# Fitting a nanobody to the helical face of a STAS/SEC14 domain

The surface this nanobody covers is mostly helical and rich in leucines and aromatic rings, with a few polar and charged side chains among them. It belongs to a STAS/SEC14 domain-containing protein from Xanthomonadaceae, and the sequence here may be just one domain of it. Every structure and every effect on binding below comes from computation, not experiment.

Target: MYEPLPSADHIGAYRFTGTLDRADYDACIADVEARLQRHGRIGIYCELDGFTGLTLPALGRDLEYAWRNFGQYHRFARVAVVTTPGFVAGMTQFASHFLPNTEVKVFAPDARVMAQNWVTDFDPEQDSADAD

Starting nanobody: QVQLQESGGGLVQPGGSLRLSCAASGSIDSIVASGWYRQVPGKERELVATIFISGGTYFADSARGRFTISRGNAKNTVYLQMNNLKPEDTAVYYCWSLTATGGFTFTWGQGTQVTVSS

The predicted pose of the binder on its target:
């Protein structure tokens, strides 16, 4: 299940609970793309909660869909992920390995306010440096 | 946990072909995606090709049309077939995997050198 959350205009804020369907992914991608049309770079705030019983094929399909349908990851200045420790460690490591201009942090569920403050604290209009 | 070992790198002339292999061991039934990235020393890493658990594939623009990625009949080997190689393909090529066992884990191998030179 996908739920958009209140946020500053340069922040996409979302709660993901359990399994996402195609409509959930499409709605999330559309919100992200709309914010990227208004800002050079954005922050992403994600709450990952209630993930139980996910199968390996289901996780693989979600990853493939996101990979194919969203190519603007380099425009994320900061990504805050609120989840239980260890759940997304590999995705954080993957991002740090390939996205040198993106800061990714994982926060415990009781640190939501800290995560929201951190992910918002950058200048969304300061992305004019397009060094290869 | 998954361990990865690349092989098949070497020296090849422009226009030539190489086939890279990536042998995986350990918790291979937990792999949701595998692929290759490359790096020239001092430069950023470039994702080259991805194969998902579904069998679907994805390629960087620089590789599309020239490279293919496949999985062996057992899920323990991933291949990168590189055709029509160019000098700009010269890099260290790393196999990587993403596994899901209560959380995601990203791993990569030791790398294999590919050199395209006349």
């Amino acid at each position: 299940m996908y739920e958009p959350l209140p946020s500053a205009d340069h922040i996409g804020a979302y709660r993901f609970t359990g399994t996402l369907d195609r409509a959930d992914y499409d709605a999330c991608i559309a919100d992200v793309e709309a914010r990227l049309q208004r800002h050079g770079r954005i922050g992403i705030y994600c709450e990952l909660d209630g993930f139980t019983g996910l199968t390996l094929p289901a996780l693989g399909r979600d990853l493939e869909y996101a990979w194919r349908n969203f190519g603007q990851y380099h425009r994320f200045a900061r990504v805050a992920v609120v989840t239980t420790p260890g759940f997304v460690a590999g995705m954080t490591q993957f991002a740090s390995h390939f996205l040198p201009n993106t800061e990714v942090k994982v926060f415990a569920p009781d640190a939501r306010v800290m995560a929201q403050n951190w992910v918002t604290d950058f200048d969304p209009e300061q992305d004019s440096a397009d060094a290869d | 946990q998954v361990q990865l070992q690349e092989s098949g790198g070497g020296l090849v002339q422009p226009g030539g072909s190489l086939r890279l292999s990536c042998a995986a061991s350990g918790s291979i039934d937990s792999i949701v995606a595998s692929g290759w990235y490359r790096q020239v020393p001092g430069k950023e890493r470039e994702l080259v090709a991805t194969i998902f658990i579904s069998g679907g594939t994805y390629f960087a623009d620089s590789a599309r049309g020239r490279f293919t990625i496949s999985r062996g009949n057992a899920k323990n080997t991933v291949y990168l077939q590189m055709n029509n190689l160019k000098p700009e393909d010269t890099a260290v090529y790393y196999c990587w995997s993403l596994t899901a066992t209560g959380g995601f884990t990203f791993t990569w191998g030791q790398g294999t050198q590919v050199t395209v030179s006349s």

Residues are numbered sequentially along each chain, not by an antibody scheme. The nanobody's binding loops (CDRs) and framework meet two stretches of the target, one from Leu56 to Arg68 and the other from Phe87 to Pro100. Each trial makes one substitution in the running best, initially the starting design.

## Trial 1: Phe106His

The binder's Phe106, in CDR3, nestles against the target's Gly90, Gln93, Phe94, His97 and Phe98. The change to histidine seems to hurt predicted binding badly.

The variant has no reliable docked position. Histidine keeps a flat ring but is smaller and more polar, which probably suits the target's phenylalanines poorly.

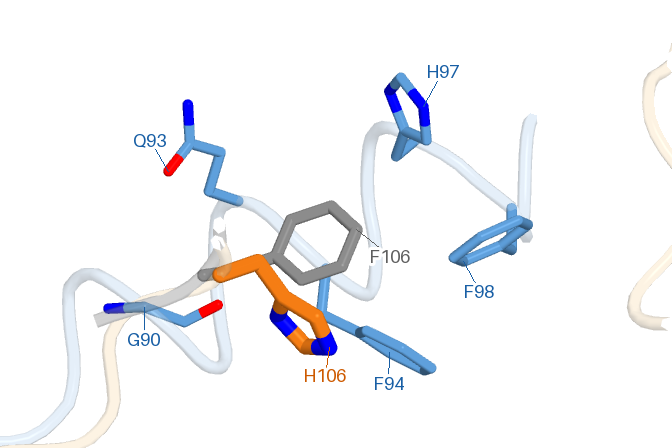
Phe106His laid onto the earlier design's pose, with the old side chain gray, the new one orange, and target residues Gly90, Gln93, Phe94, His97 and Phe98 blue. Here and below, any dashes link polar atoms that lie close in one sampled model; only those that persist from model to model count as bonds in the text.

## Trial 2: Phe104Tyr

Also in CDR3, Phe104 rests on the target's Met91 and makes backbone-to-backbone hydrogen bonds with Phe87 and Gly90. Set the tyrosine variant against the running best, and the predicted advantage goes to the running best by a wide margin.

Its placement is uncertain. Tyrosine could form the same backbone bonds, so the likely problem is the added hydroxyl, which needs both room and a polar partner.

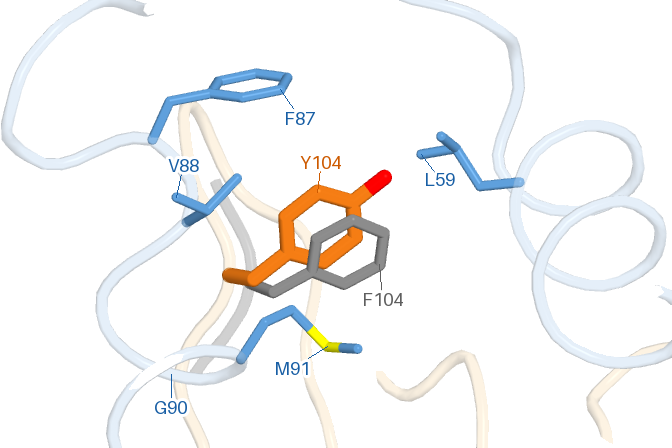
Phe104Tyr with the target's Leu59, Phe87, Val88, Gly90 and Met91.

## Trial 3: Phe106Glu

Glutamate replaces the binder's ring beside the target's Phe94, His97 and Phe98. Once this substitution is made, the nanobody is expected to grip far more loosely than the running best does.

No dependable complex emerges. Losing the ring and pulling a negative charge out of water into an oily site would both be costly.

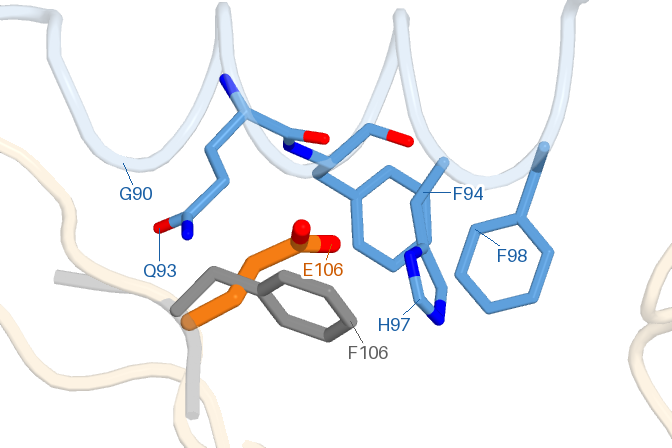
Phe106Glu laid onto the earlier pose, with the target's Gly90, Gln93, Phe94, His97 and Phe98.

## Trial 4: Ile31Thr

Ile31, in CDR1, only grazes the target's Leu56. It seems from the modelling that the threonine variant binds more strongly, and it becomes the running best.

Thr31 grazes Leu56 too, so the contacts do not explain the gain. A small polar side chain may simply suit this peripheral spot better.

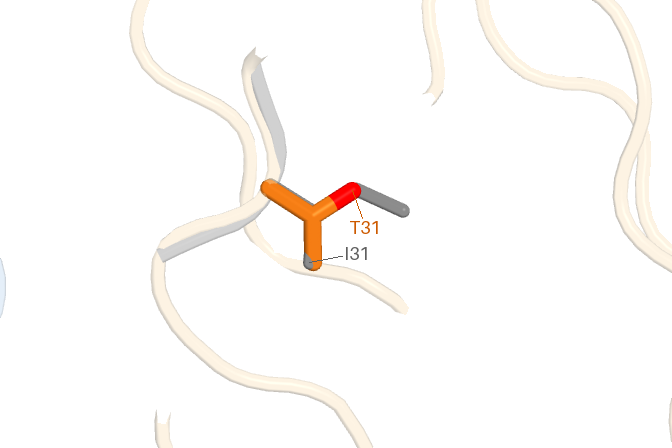
Ile31Thr, with no target residue close enough to be drawn.

## Trial 5: Ala100Pro

Ala100, in CDR3, brushes the target's Leu56 and Leu59. With proline here, the interaction is predicted to be strongly disfavoured.

The variant does not settle convincingly on the target. Proline restricts the backbone and removes an amide hydrogen, so it may distort the loop that presents Phe104 and Phe106.

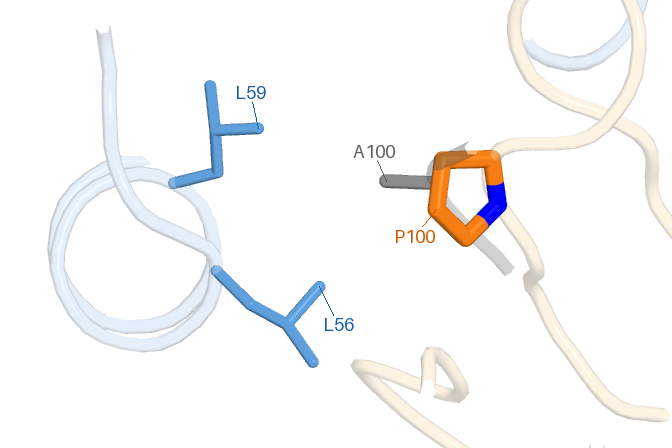
Ala100Pro laid onto the earlier pose, with the target's Leu56 and Leu59.

## Trial 6: Thr101Leu

The next CDR3 residue, Thr101, has no lasting contact with the target. For the leucine variant, predicted affinity is similar to that of the running best, so threonine stays.

Leu101 finds no steady partner either. Extra hydrophobic surface presumably earns nothing unless it reaches the target.

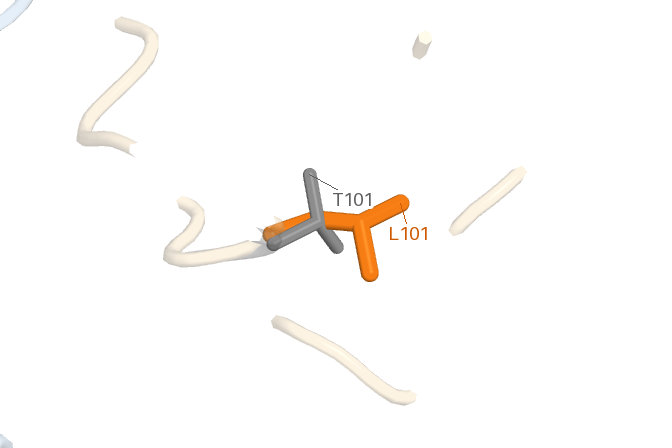
Thr101Leu, with no target residue near enough to show.

## Trial 7: Tyr58Asp

In the running best, Tyr58 of CDR2 leans on the target's Trp67. The change to aspartate seems to do little to predicted binding, and it is not kept.

Asp58 still touches Trp67 and adds a hydrogen bond to it. That bond may make up for the lost ring surface.

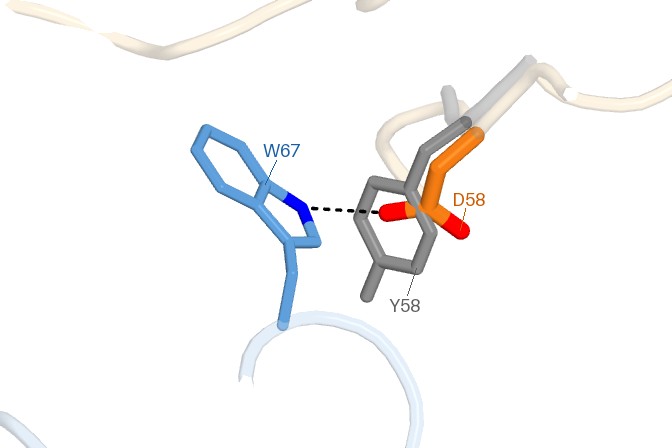
Tyr58Asp with the target's Trp67.

## Trial 8: Phe52Ala

Phe52, in CDR2, lies against the target's Glu64 and Trp67. Between the alanine variant and the running best, the computed advantage lies heavily with the running best.

The variant's binding arrangement is unresolved. A methyl group cannot fill the space of a phenyl ring, so this probably leaves a gap beside Trp67.

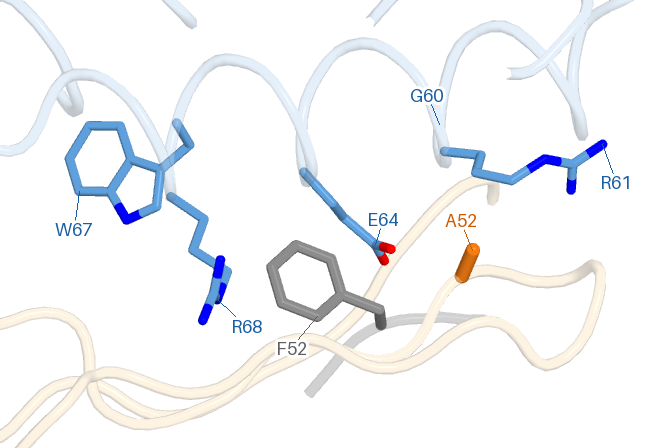
Phe52Ala with the target's Gly60, Arg61, Glu64, Trp67 and Arg68.

## Trial 9: Tyr58Arg

Arginine replaces the binder's tyrosine next to the target's Trp67. With this substitution, the nanobody is predicted to hold on much more loosely than the running best.

There is no trustworthy pose to inspect. Since aspartate is tolerated, losing the ring is unlikely to be the whole cause. The long, positive side chain may sit badly near the target's Arg68.

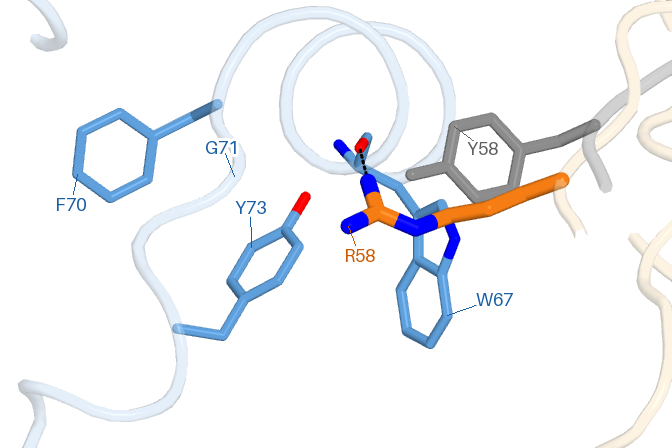
Tyr58Arg with the target's Trp67, Phe70, Gly71 and Tyr73.

## Trial 10: Tyr58Trp

The same tyrosine, resting on the target's Trp67, now becomes tryptophan. The modelled variant appears to bind more strongly and takes over as the running best, carrying Thr31 with it.

Trp58 keeps the same partner. Its broader ring system plausibly covers more of Trp67 without introducing a charge.

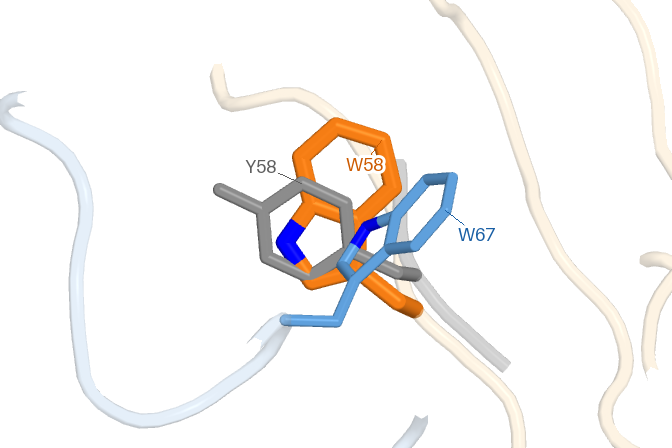
Tyr58Trp with the target's Trp67.

## Trial 11: Ser54Thr

Ser54, in CDR2, hydrogen-bonds to the target's Glu64. With threonine in its place, the interaction is expected to be essentially unaffected, so serine stays.

Thr54 keeps the bond and also touches the target's Arg61, while the binder's Phe52 gains contact with Leu63. The shared hydroxyl is probably what counts, as the extra contacts bring no clear benefit.

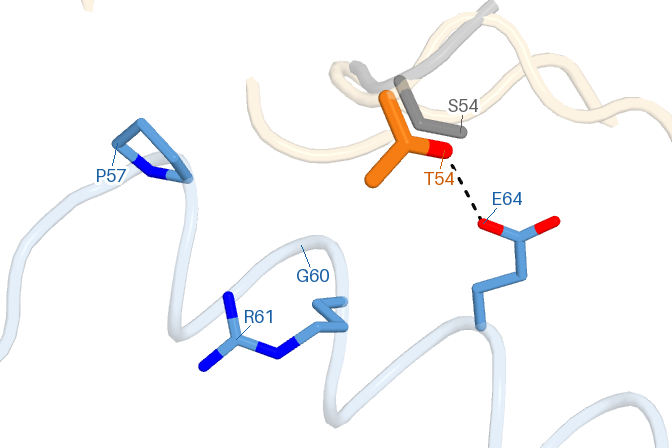
Ser54Thr with the target's Pro57, Gly60, Arg61 and Glu64.

## Trial 12: Phe106Leu

Leucine replaces the binder's phenylalanine among the target's Gly90, Gln93, Phe94, His97 and Phe98. This variant's computed affinity is lower than that of the running best.

Leu106 still meets Gln93, Phe94 and His97, and its backbone hydrogen-bonds to Gln93. However, it no longer reaches Gly90 or Phe98, and the binder's Trp108 loses touch with Gln93. The loss is milder than with histidine or glutamate, suggesting that leucine has suitable chemistry but fills the site incompletely.

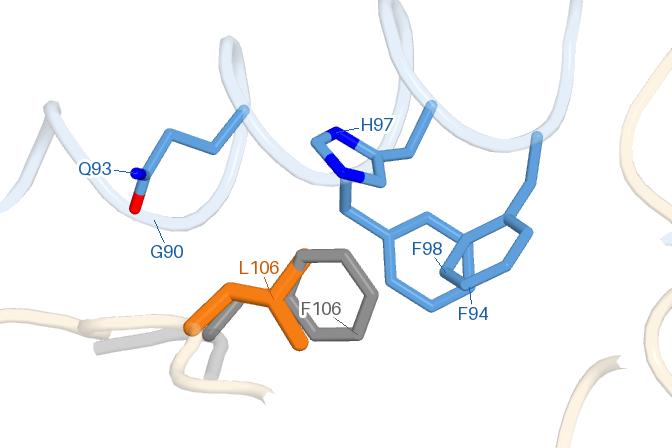
Phe106Leu with the target's Gly90, Gln93, Phe94, His97 and Phe98.

## Trial 13: Gly56Arg

Gly56, in CDR2, makes only glancing contact with the target's Glu64 and Arg68. The change to arginine seems to help predicted binding, and it joins Thr31 and Trp58 in the running best.

Arg56 lies along Glu64 and forms a salt bridge with it, which apparently outweighs the nearby like charge of Arg68.

The surrounding contacts shift too, and may contribute. The binder's Val32 reaches Leu63, its Leu47 reaches Phe70, and its Thr50 hydrogen-bonds to Trp67. Meanwhile, its Ile53 leaves Gly60 and its Thr57 loses a backbone hydrogen bond to Arg68.

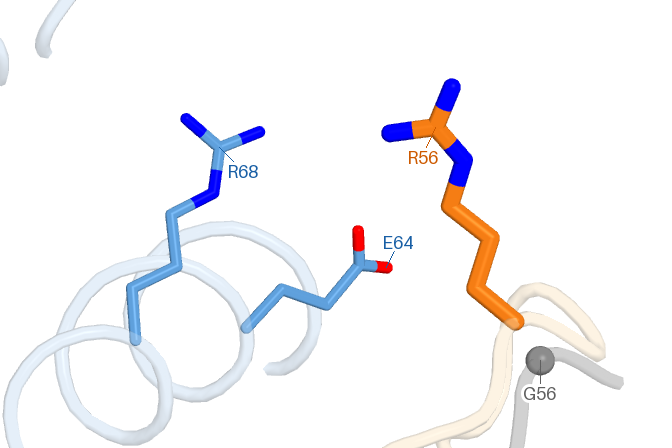
Gly56Arg with the target's Glu64 and Arg68.

## Trial 14: Gly103Ala

Gly103, in CDR3, skims the target's Gly86 and Phe87. Comparing the alanine variant with the running best, the prediction strongly favours the running best.

Ala103 presses on Phe87, and the binder's Val32 gains contact with Leu59, so the contacts alone do not account for the drop. Glycine may allow a backbone shape or close approach that supports the hydrogen bonds of neighbouring Phe104.

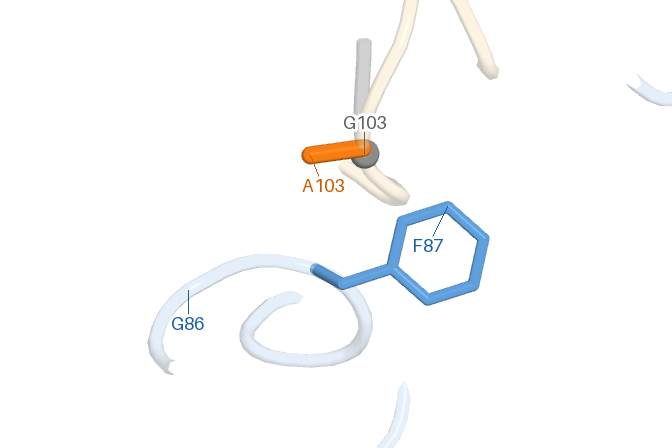
Gly103Ala with the target's Gly86 and Phe87.

## Trial 15: Phe106Tyr

Tyrosine adds a hydroxyl to the binder's ring that spans the target's Gly90, Gln93, Phe94, His97 and Phe98. Once it is in place, the predicted grip is far looser than that of the running best.

The variant cannot be placed with confidence. Taken with the other substitutions here, this suggests a snug, nonpolar site with little tolerance for a polar tip.

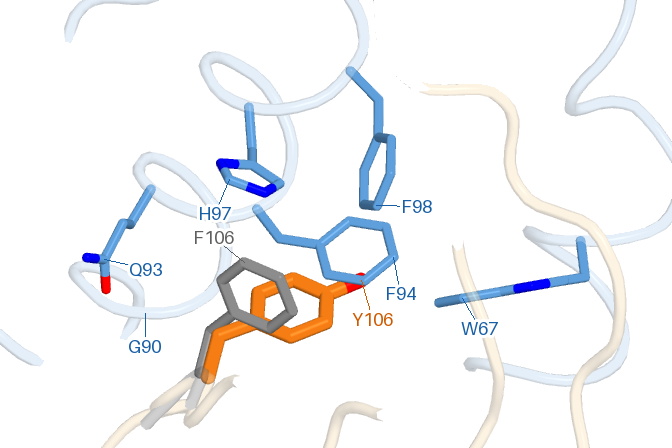
Phe106Tyr laid onto the earlier pose, with the target's Trp67, Gly90, Gln93, Phe94, His97 and Phe98.

## The resulting design

The overall best carries Ile31Thr, Tyr58Trp and Gly56Arg. It is predicted to bind far better than the starting nanobody, with a confidently modelled interface. In this complex, the binder's Trp58 also touches the target's Phe70 and hydrogen-bonds to the backbone of Trp67.

Final sequence: QVQLQESGGGLVQPGGSLRLSCAASGSIDSTVASGWYRQVPGKERELVATIFISGRTWFADSARGRFTISRGNAKNTVYLQMNNLKPEDTAVYYCWSLTATGGFTFTWGQGTQVTVSS

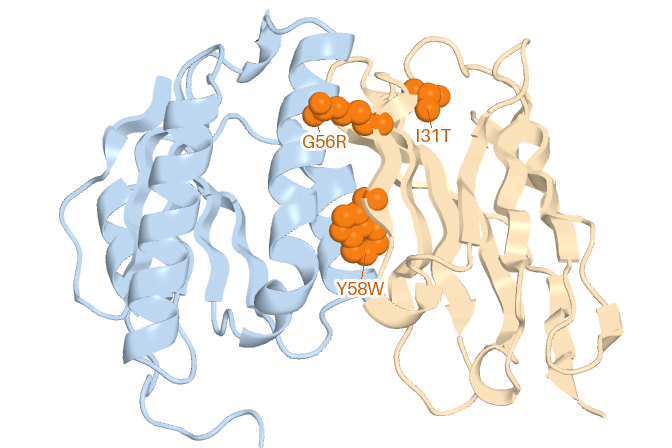
The whole final complex, with the target pale blue, the binder pale orange, and side chains that differ from the start as orange spheres.

## What this target wants from a binder

The predictions favour phenylalanine at binder positions 52, 104 and 106, facing the target's Trp67, Met91 and Phe94–Phe98 patch respectively. Around these, the binder's Leu47 and Trp96 cover Trp67 and Phe94, while its Tyr37 and Arg45 hydrogen-bond to His97, though none of those supporting residues is tested here.

In CDR2, the predictions favour a broad aromatic ring at 58 against the target's Trp67, and arginine at 56 to pair with Glu64. Serine and threonine serve about equally at 54. At the edge of the interface, threonine is preferred to isoleucine at 31, and leucine adds nothing at 101.

The changes predicted to weaken binding are tyrosine at 104, a polar or smaller residue at 106, alanine at 52 and arginine at 58. The CDR3 backbone also looks sensitive, so proline at 100 and alanine at 103 are best avoided, even though the original residues hardly meet the target.